Varying an antibody Fv against a Nitrososphaerota protein

The surface covered by this antibody Fv consisted of two helices and their neighboring loops, with acidic side chains lying beside a hydrophobic stretch near the C-terminus. It belonged to a methionyl/leucyl tRNA synthetase domain-containing protein from Nitrososphaerota. All structures and binding effects described here were computed rather than measured.

Target sequence: MRTPNISCKIEITSSINPSEDPQKIETAILNIFPSAKIKIDNFSITSNSKDLNLLEKIYDVIHLNQSQKIYQRQLEKNLDNDSTWFYLNKQAALVGTVVLCEEADESPLGPIKVVLTSPNIDSILDWLILPN

Starting design: VH: QVQLVQSGGGVVQPRRSLRLSCAASGFTLGENNMHWVRQAPGKGLEWVAVIFGYIGATYYADSVKGRFTVSRDNSKNTLYLQMNSLRAEDTSVYYCARLPKNQRKRSPNKPPSYTWGQGTLVTVSS VL: QPVLTQPPSASGSPGQRVTISCSGSSSDFEDYYINWYQQLPGTAPKLLIYSNDKRPSGVPDRFSGSKSGTSASLAISGLQSEDEAVYYCAASEGILQISVVFGGGTKLTVL

HC and LC denote the antibody's heavy and light chains, each numbered sequentially. At the start, CDR-H2 lay against target Asp126, Trp127 and Leu130, while basic residues in CDR-H3 paired with target Asp82, Asp122 and Asp126. CDR-L3 reached from target Lys69 and Glu76 to Pro131.

The first variant combined HC Lys110Val/LC Ile98Lys. The original lysine, in CDR-H3, formed a salt bridge with target Asp82, and the isoleucine, in CDR-L3, rested on target Leu130 and Pro131. The result was a predicted loss, so the starting design remained the running best. Valine found no stable partner, and the new lysine touched only Leu130. Removing a charge pair or placing a charge on a nonpolar surface could each have contributed.

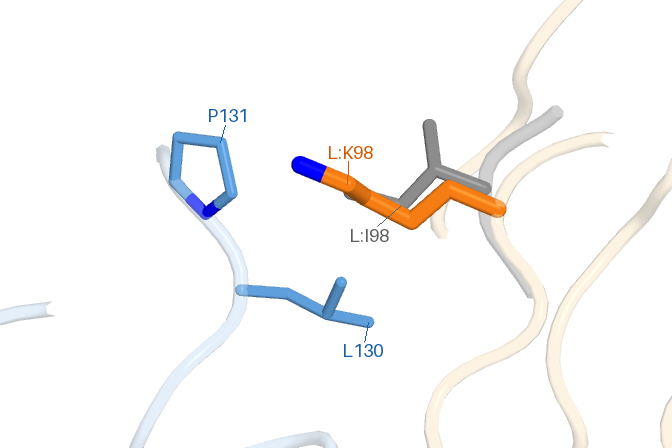
LC Ile98Lys is shown beside target Leu130 and Pro131, with the old side chain gray, the new one orange and target residues blue. In every panel, a dashed line is a polar contact in that particular model; some don't hold up in repeat predictions, and the text doesn't count them.

Next came HC Ala57Lys/LC Asp31Glu. The CDR-H2 alanine only grazed target Leu130, as the CDR-L1 aspartate did target Arg73. This pair was predicted to strengthen binding and became the running best. HC Lys57 hydrogen-bonded to target Asn132 and the Leu130 backbone, whereas LC Glu31 made no lasting contact. The lysine's reach to the target's tail probably helped, even though HC Lys101 and Lys110 lost their salt bridges.

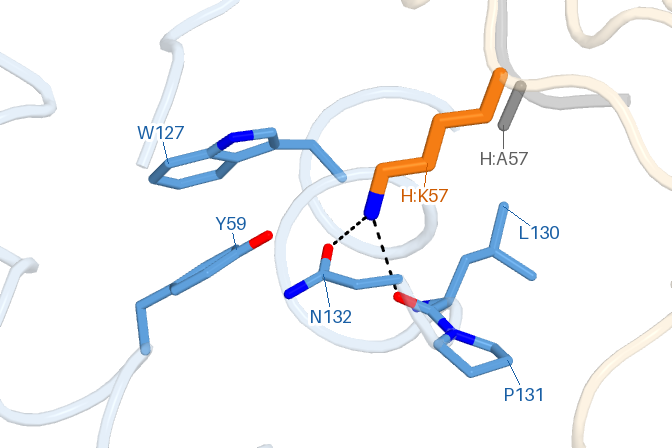
HC Ala57Lys is shown with target Trp127, Leu130, Pro131 and Asn132.

HC Arg106Tyr replaced a CDR-H3 arginine that by now only brushed target Leu79 and Asn81. Predicted binding was essentially unchanged, and the replacement was not kept. Tyrosine did not settle against the target, suggesting that neither side chain contributed much in this setting.

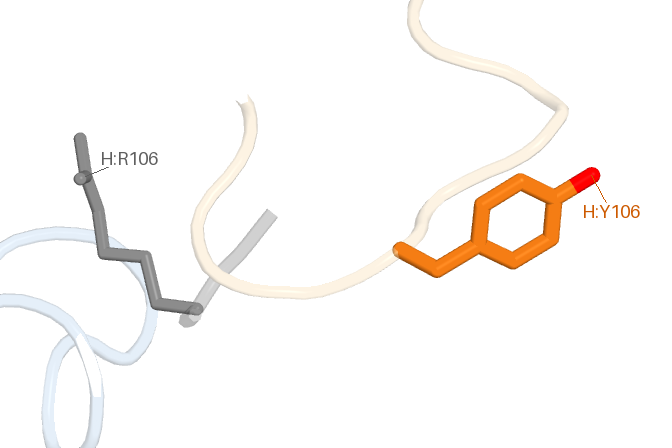
HC Arg106Tyr is shown with the old binder overlaid on the new pose and no target residue close enough to draw.

In CDR-L3, LC Leu96Phe enlarged a side chain that lay against target Ile129. The variant was expected to bind about as well as the running best, so leucine stayed. The ring touched target Gln68 and Pro131 as well as Ile129, but the broader contact evidently offered no net advantage.

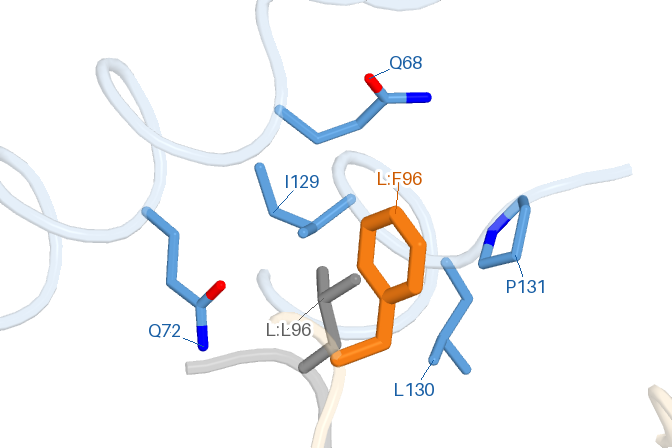
LC Leu96Phe appears among target Gln68, Gln72, Ile129, Leu130 and Pro131.

HC Tyr59Asp/LC Ile98Thr altered two residues that both covered target Leu130 and Pro131, with the CDR-H2 tyrosine also hydrogen-bonding to the Pro131 backbone. A large predicted loss followed, and the pair was discarded. Aspartate had no stable contact, threonine retained only Leu130, and HC Phe52 left target Asp126. Salt bridges gained elsewhere did not compensate. Small polar residues probably covered this hydrophobic patch poorly, although their separate effects were unknown.

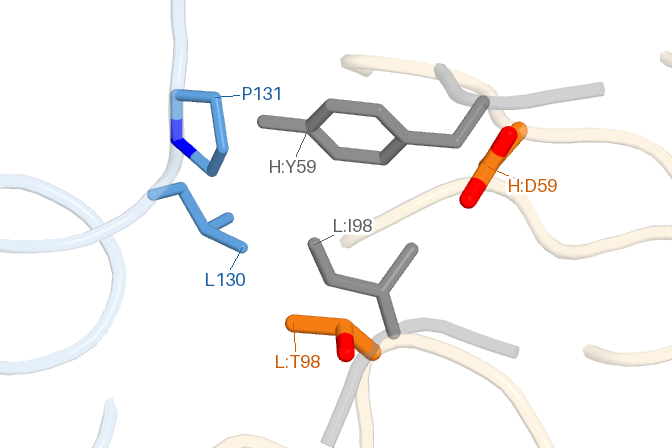
HC Tyr59Asp/LC Ile98Thr is shown with target Leu130 and Pro131.

HC Phe52Val shortened a CDR-H2 side chain spanning target Asp126 and Leu130. It was predicted to weaken binding and was dropped. Valine reached only Leu130, and LC Ile98 lost contact with target Pro131. Because this replacement stood alone, the loss could be assigned to it, most likely through the ring's missing bulk.

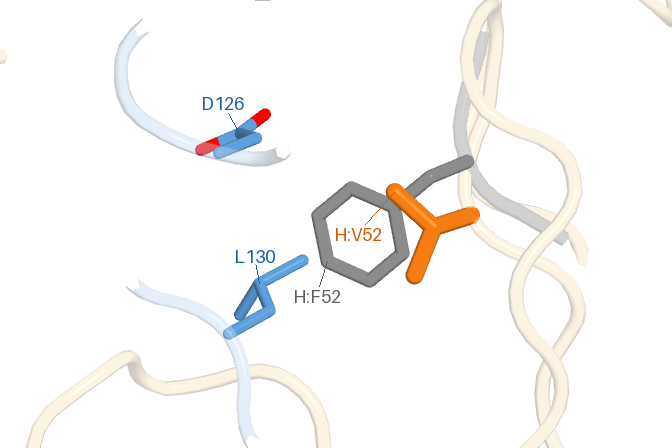
HC Phe52Val appears beside target Asp126 and Leu130.

HC Arg104Lys changed a CDR-H3 residue that leaned on target Leu79 and formed a salt bridge with target Asp122. The variant was expected to be a stronger binder and became the running best. Lysine merely skimmed target Glu76 and Lys77, while HC Lys101 gained contact with Asp122 and HC Ile55 left target Pro4. The loop may have settled differently, but these contacts did not clearly explain the gain.

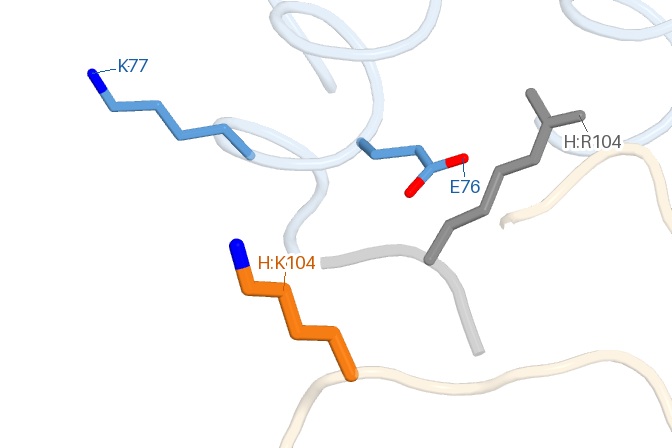
HC Arg104Lys is shown near target Glu76 and Lys77, with the old binder overlaid on the new pose.

HC Ile55Arg/Tyr59Val fell within CDR-H2. The isoleucine touched target Asp126, Trp127 and Leu130, and the tyrosine held Leu130 and the Pro131 backbone. The pair was predicted to weaken binding greatly and was set aside. The complex could not be modelled reliably, leaving the new contacts unknown. Losing hydrophobic cover was a plausible cause, as in the earlier variant lacking this tyrosine.

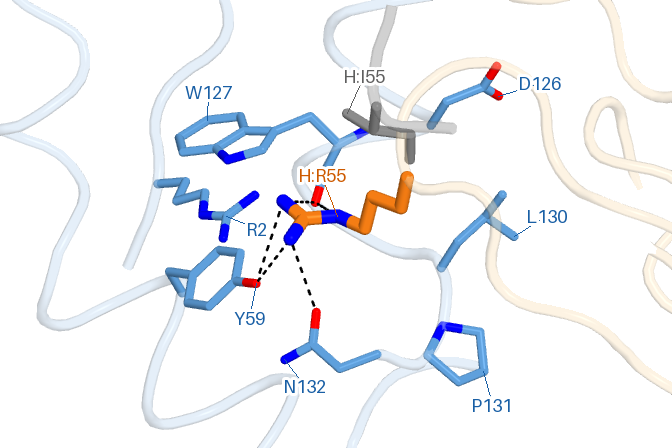
HC Ile55Arg is shown with target residues including Asp126, Trp127 and Leu130.

HC Ile55Val/Lys57Arg changed the same isoleucine along with the lysine bonded to target Leu130 and Asn132. There was no clear predicted change, and the running best stood. Valine touched only target Trp127. Arginine preserved the Leu130 backbone bond and exchanged Asn132 for the target's own Tyr59. Retaining one nonpolar residue and one long hydrogen-bond donor apparently sufficed.

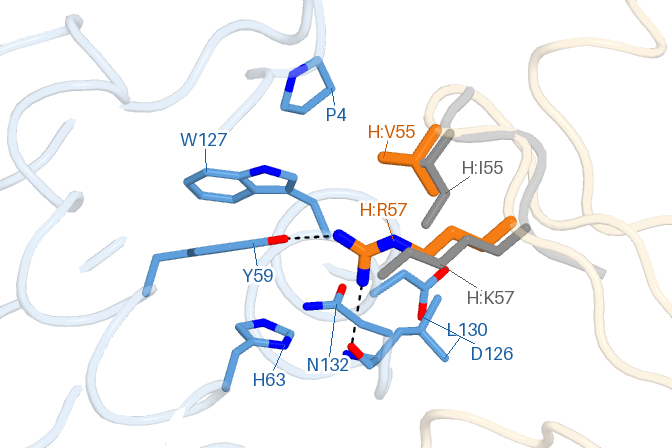
HC Ile55Val/Lys57Arg appears with target Tyr59, Asp126, Trp127, Leu130 and Asn132.

In CDR-H3, HC Lys101Arg/Gln103Arg replaced a lysine that touched target Asp122 and paired with Asp126, and a glutamine with no regular partner. A predicted gain made this the running best. HC Arg101 kept the lysine's contacts, while HC Arg103 lay on target Leu79, hydrogen-bonded to the Asn81 backbone and formed a salt bridge with Asp122. Arginine's long chain and charged tip likely suited this mixed surface, though neither replacement was tested alone.

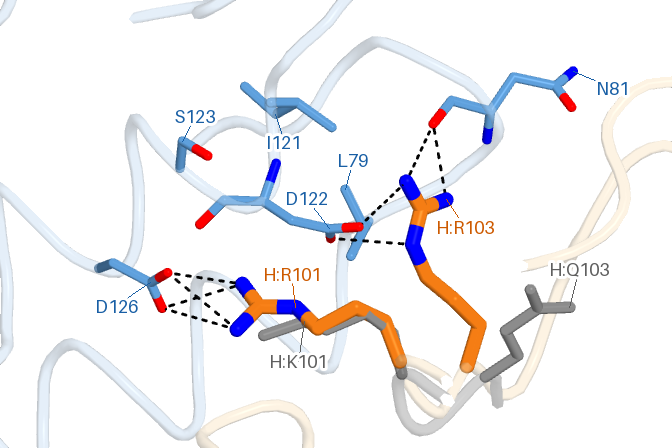
HC Lys101Arg/Gln103Arg is shown with target Leu79, Asn81, Asp122 and Asp126.

LC Phe29Ile altered a CDR-L1 residue with no sustained target contact. Predicted binding stayed level, and phenylalanine was retained. Isoleucine did not engage the target either, which probably explained the neutral result.

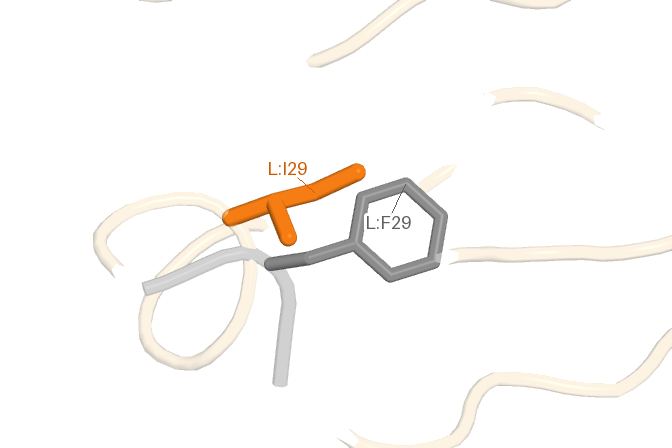
LC Phe29Ile is shown with no target residue near enough to draw.

LC Glu31Asp/Ile98Arg reverted the unengaged glutamate and replaced the isoleucine on target Leu130 and Pro131. The variant was expected to be neither a stronger nor a weaker binder and was not carried forward. Aspartate found no partner, arginine touched only Leu130, and HC Tyr59 lost its bond to the Pro131 backbone. The contacts did not explain this tolerance, which cautioned against blaming the first variant's loss simply on a charge at LC position 98.

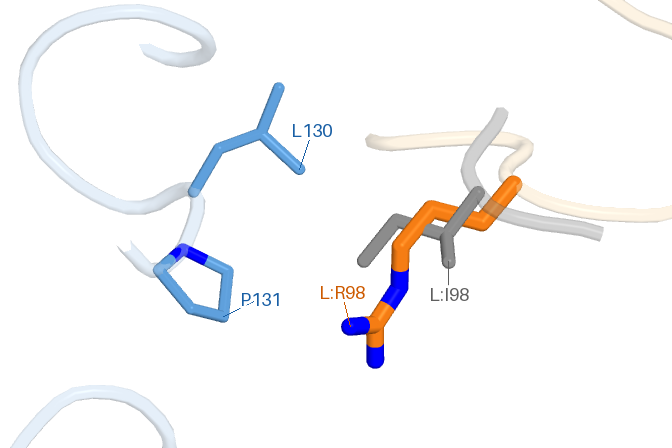
LC Ile98Arg appears beside target Leu130 and Pro131.

HC Tyr54His/Ile55Tyr changed CDR-H2 neighbors, the first resting on target Ile6 and Ser123 and the second on Trp127. This variant was expected to be a weaker binder and was dropped. Histidine kept the old contacts and hydrogen-bonded to target Asn120, the new tyrosine added target Asp126, and HC Asn33 bonded to that aspartate. The added contacts left the loss unexplained, although burying polar groups can cost more than their bonds return.

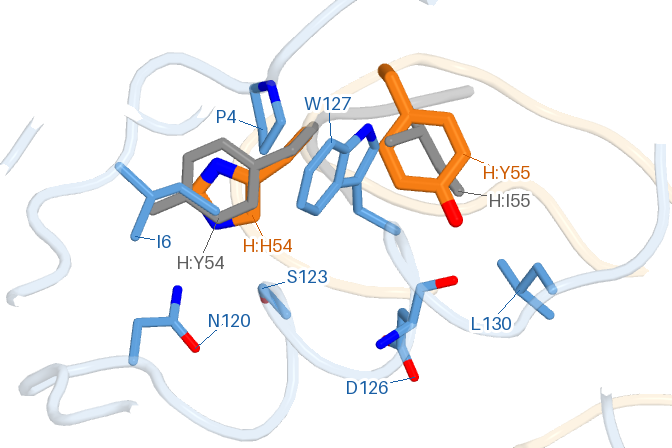
HC Tyr54His/Ile55Tyr is shown with target Ile6, Asn120, Ser123, Asp126 and Trp127.

HC Phe52Lys/Lys105Tyr replaced the ring over target Asp126 and Leu130, together with a CDR-H3 lysine that glanced off target Leu79 and Asp80. The outcome was a predicted loss, and neither replacement was kept. HC Lys52 retained both partners and formed a salt bridge with Asp126, but HC Tyr59 no longer covered Leu130. HC Tyr105 scarcely reached Leu79. As with valine, losing the ring was the likely cost, though the second replacement could have shared in it.

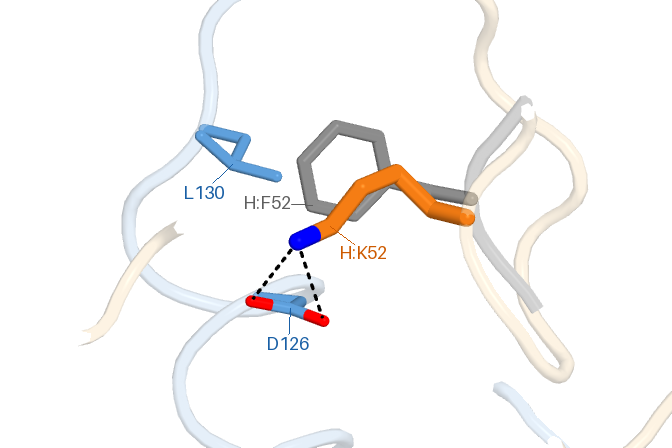
HC Phe52Lys appears with target Asp126 and Leu130.

The best design overall carried HC Ala57Lys/Lys101Arg/Gln103Arg/Arg104Lys and LC Asp31Glu, together a large predicted gain over the start.

Final design: VH: QVQLVQSGGGVVQPRRSLRLSCAASGFTLGENNMHWVRQAPGKGLEWVAVIFGYIGKTYYADSVKGRFTVSRDNSKNTLYLQMNSLRAEDTSVYYCARLPRNRKKRSPNKPPSYTWGQGTLVTVSS VL: QPVLTQPPSASGSPGQRVTISCSGSSSDFEEYYINWYQQLPGTAPKLLIYSNDKRPSGVPDRFSGSKSGTSASLAISGLQSEDEAVYYCAASEGILQISVVFGGGTKLTVL

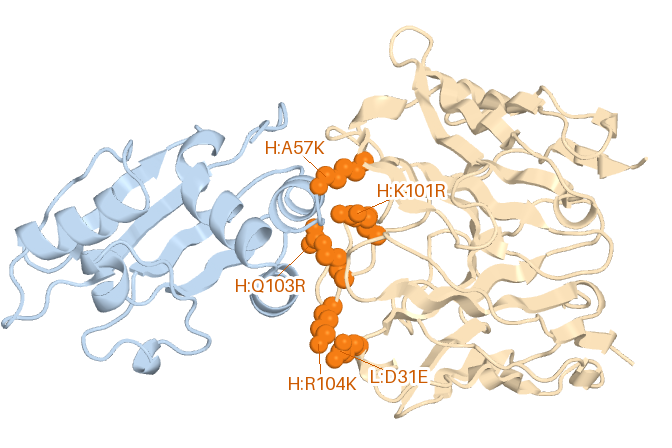
The whole final complex is shown with the target pale blue, the binder pale orange and side chains that differ from the start as orange spheres.

The predictions favored nonpolar cover over target Trp127, Leu130 and Pro131, supplied by aromatic HC Phe52 and Tyr59 with an aliphatic residue at HC position 55. HC Tyr54 lay alongside, and CDR-L3 added hydrophobic contact while tolerating some variation. Around this core they favored long basic side chains: lysine or arginine at HC position 57 for the target's tail, and arginines at HC positions 101 and 103 for target Asp126 and Asp122. They offered no reward for added bulk at LC position 96, and they disfavored variants that replaced the CDR-H2 aromatics with smaller or charged residues, even when new hydrogen bonds or salt bridges appeared.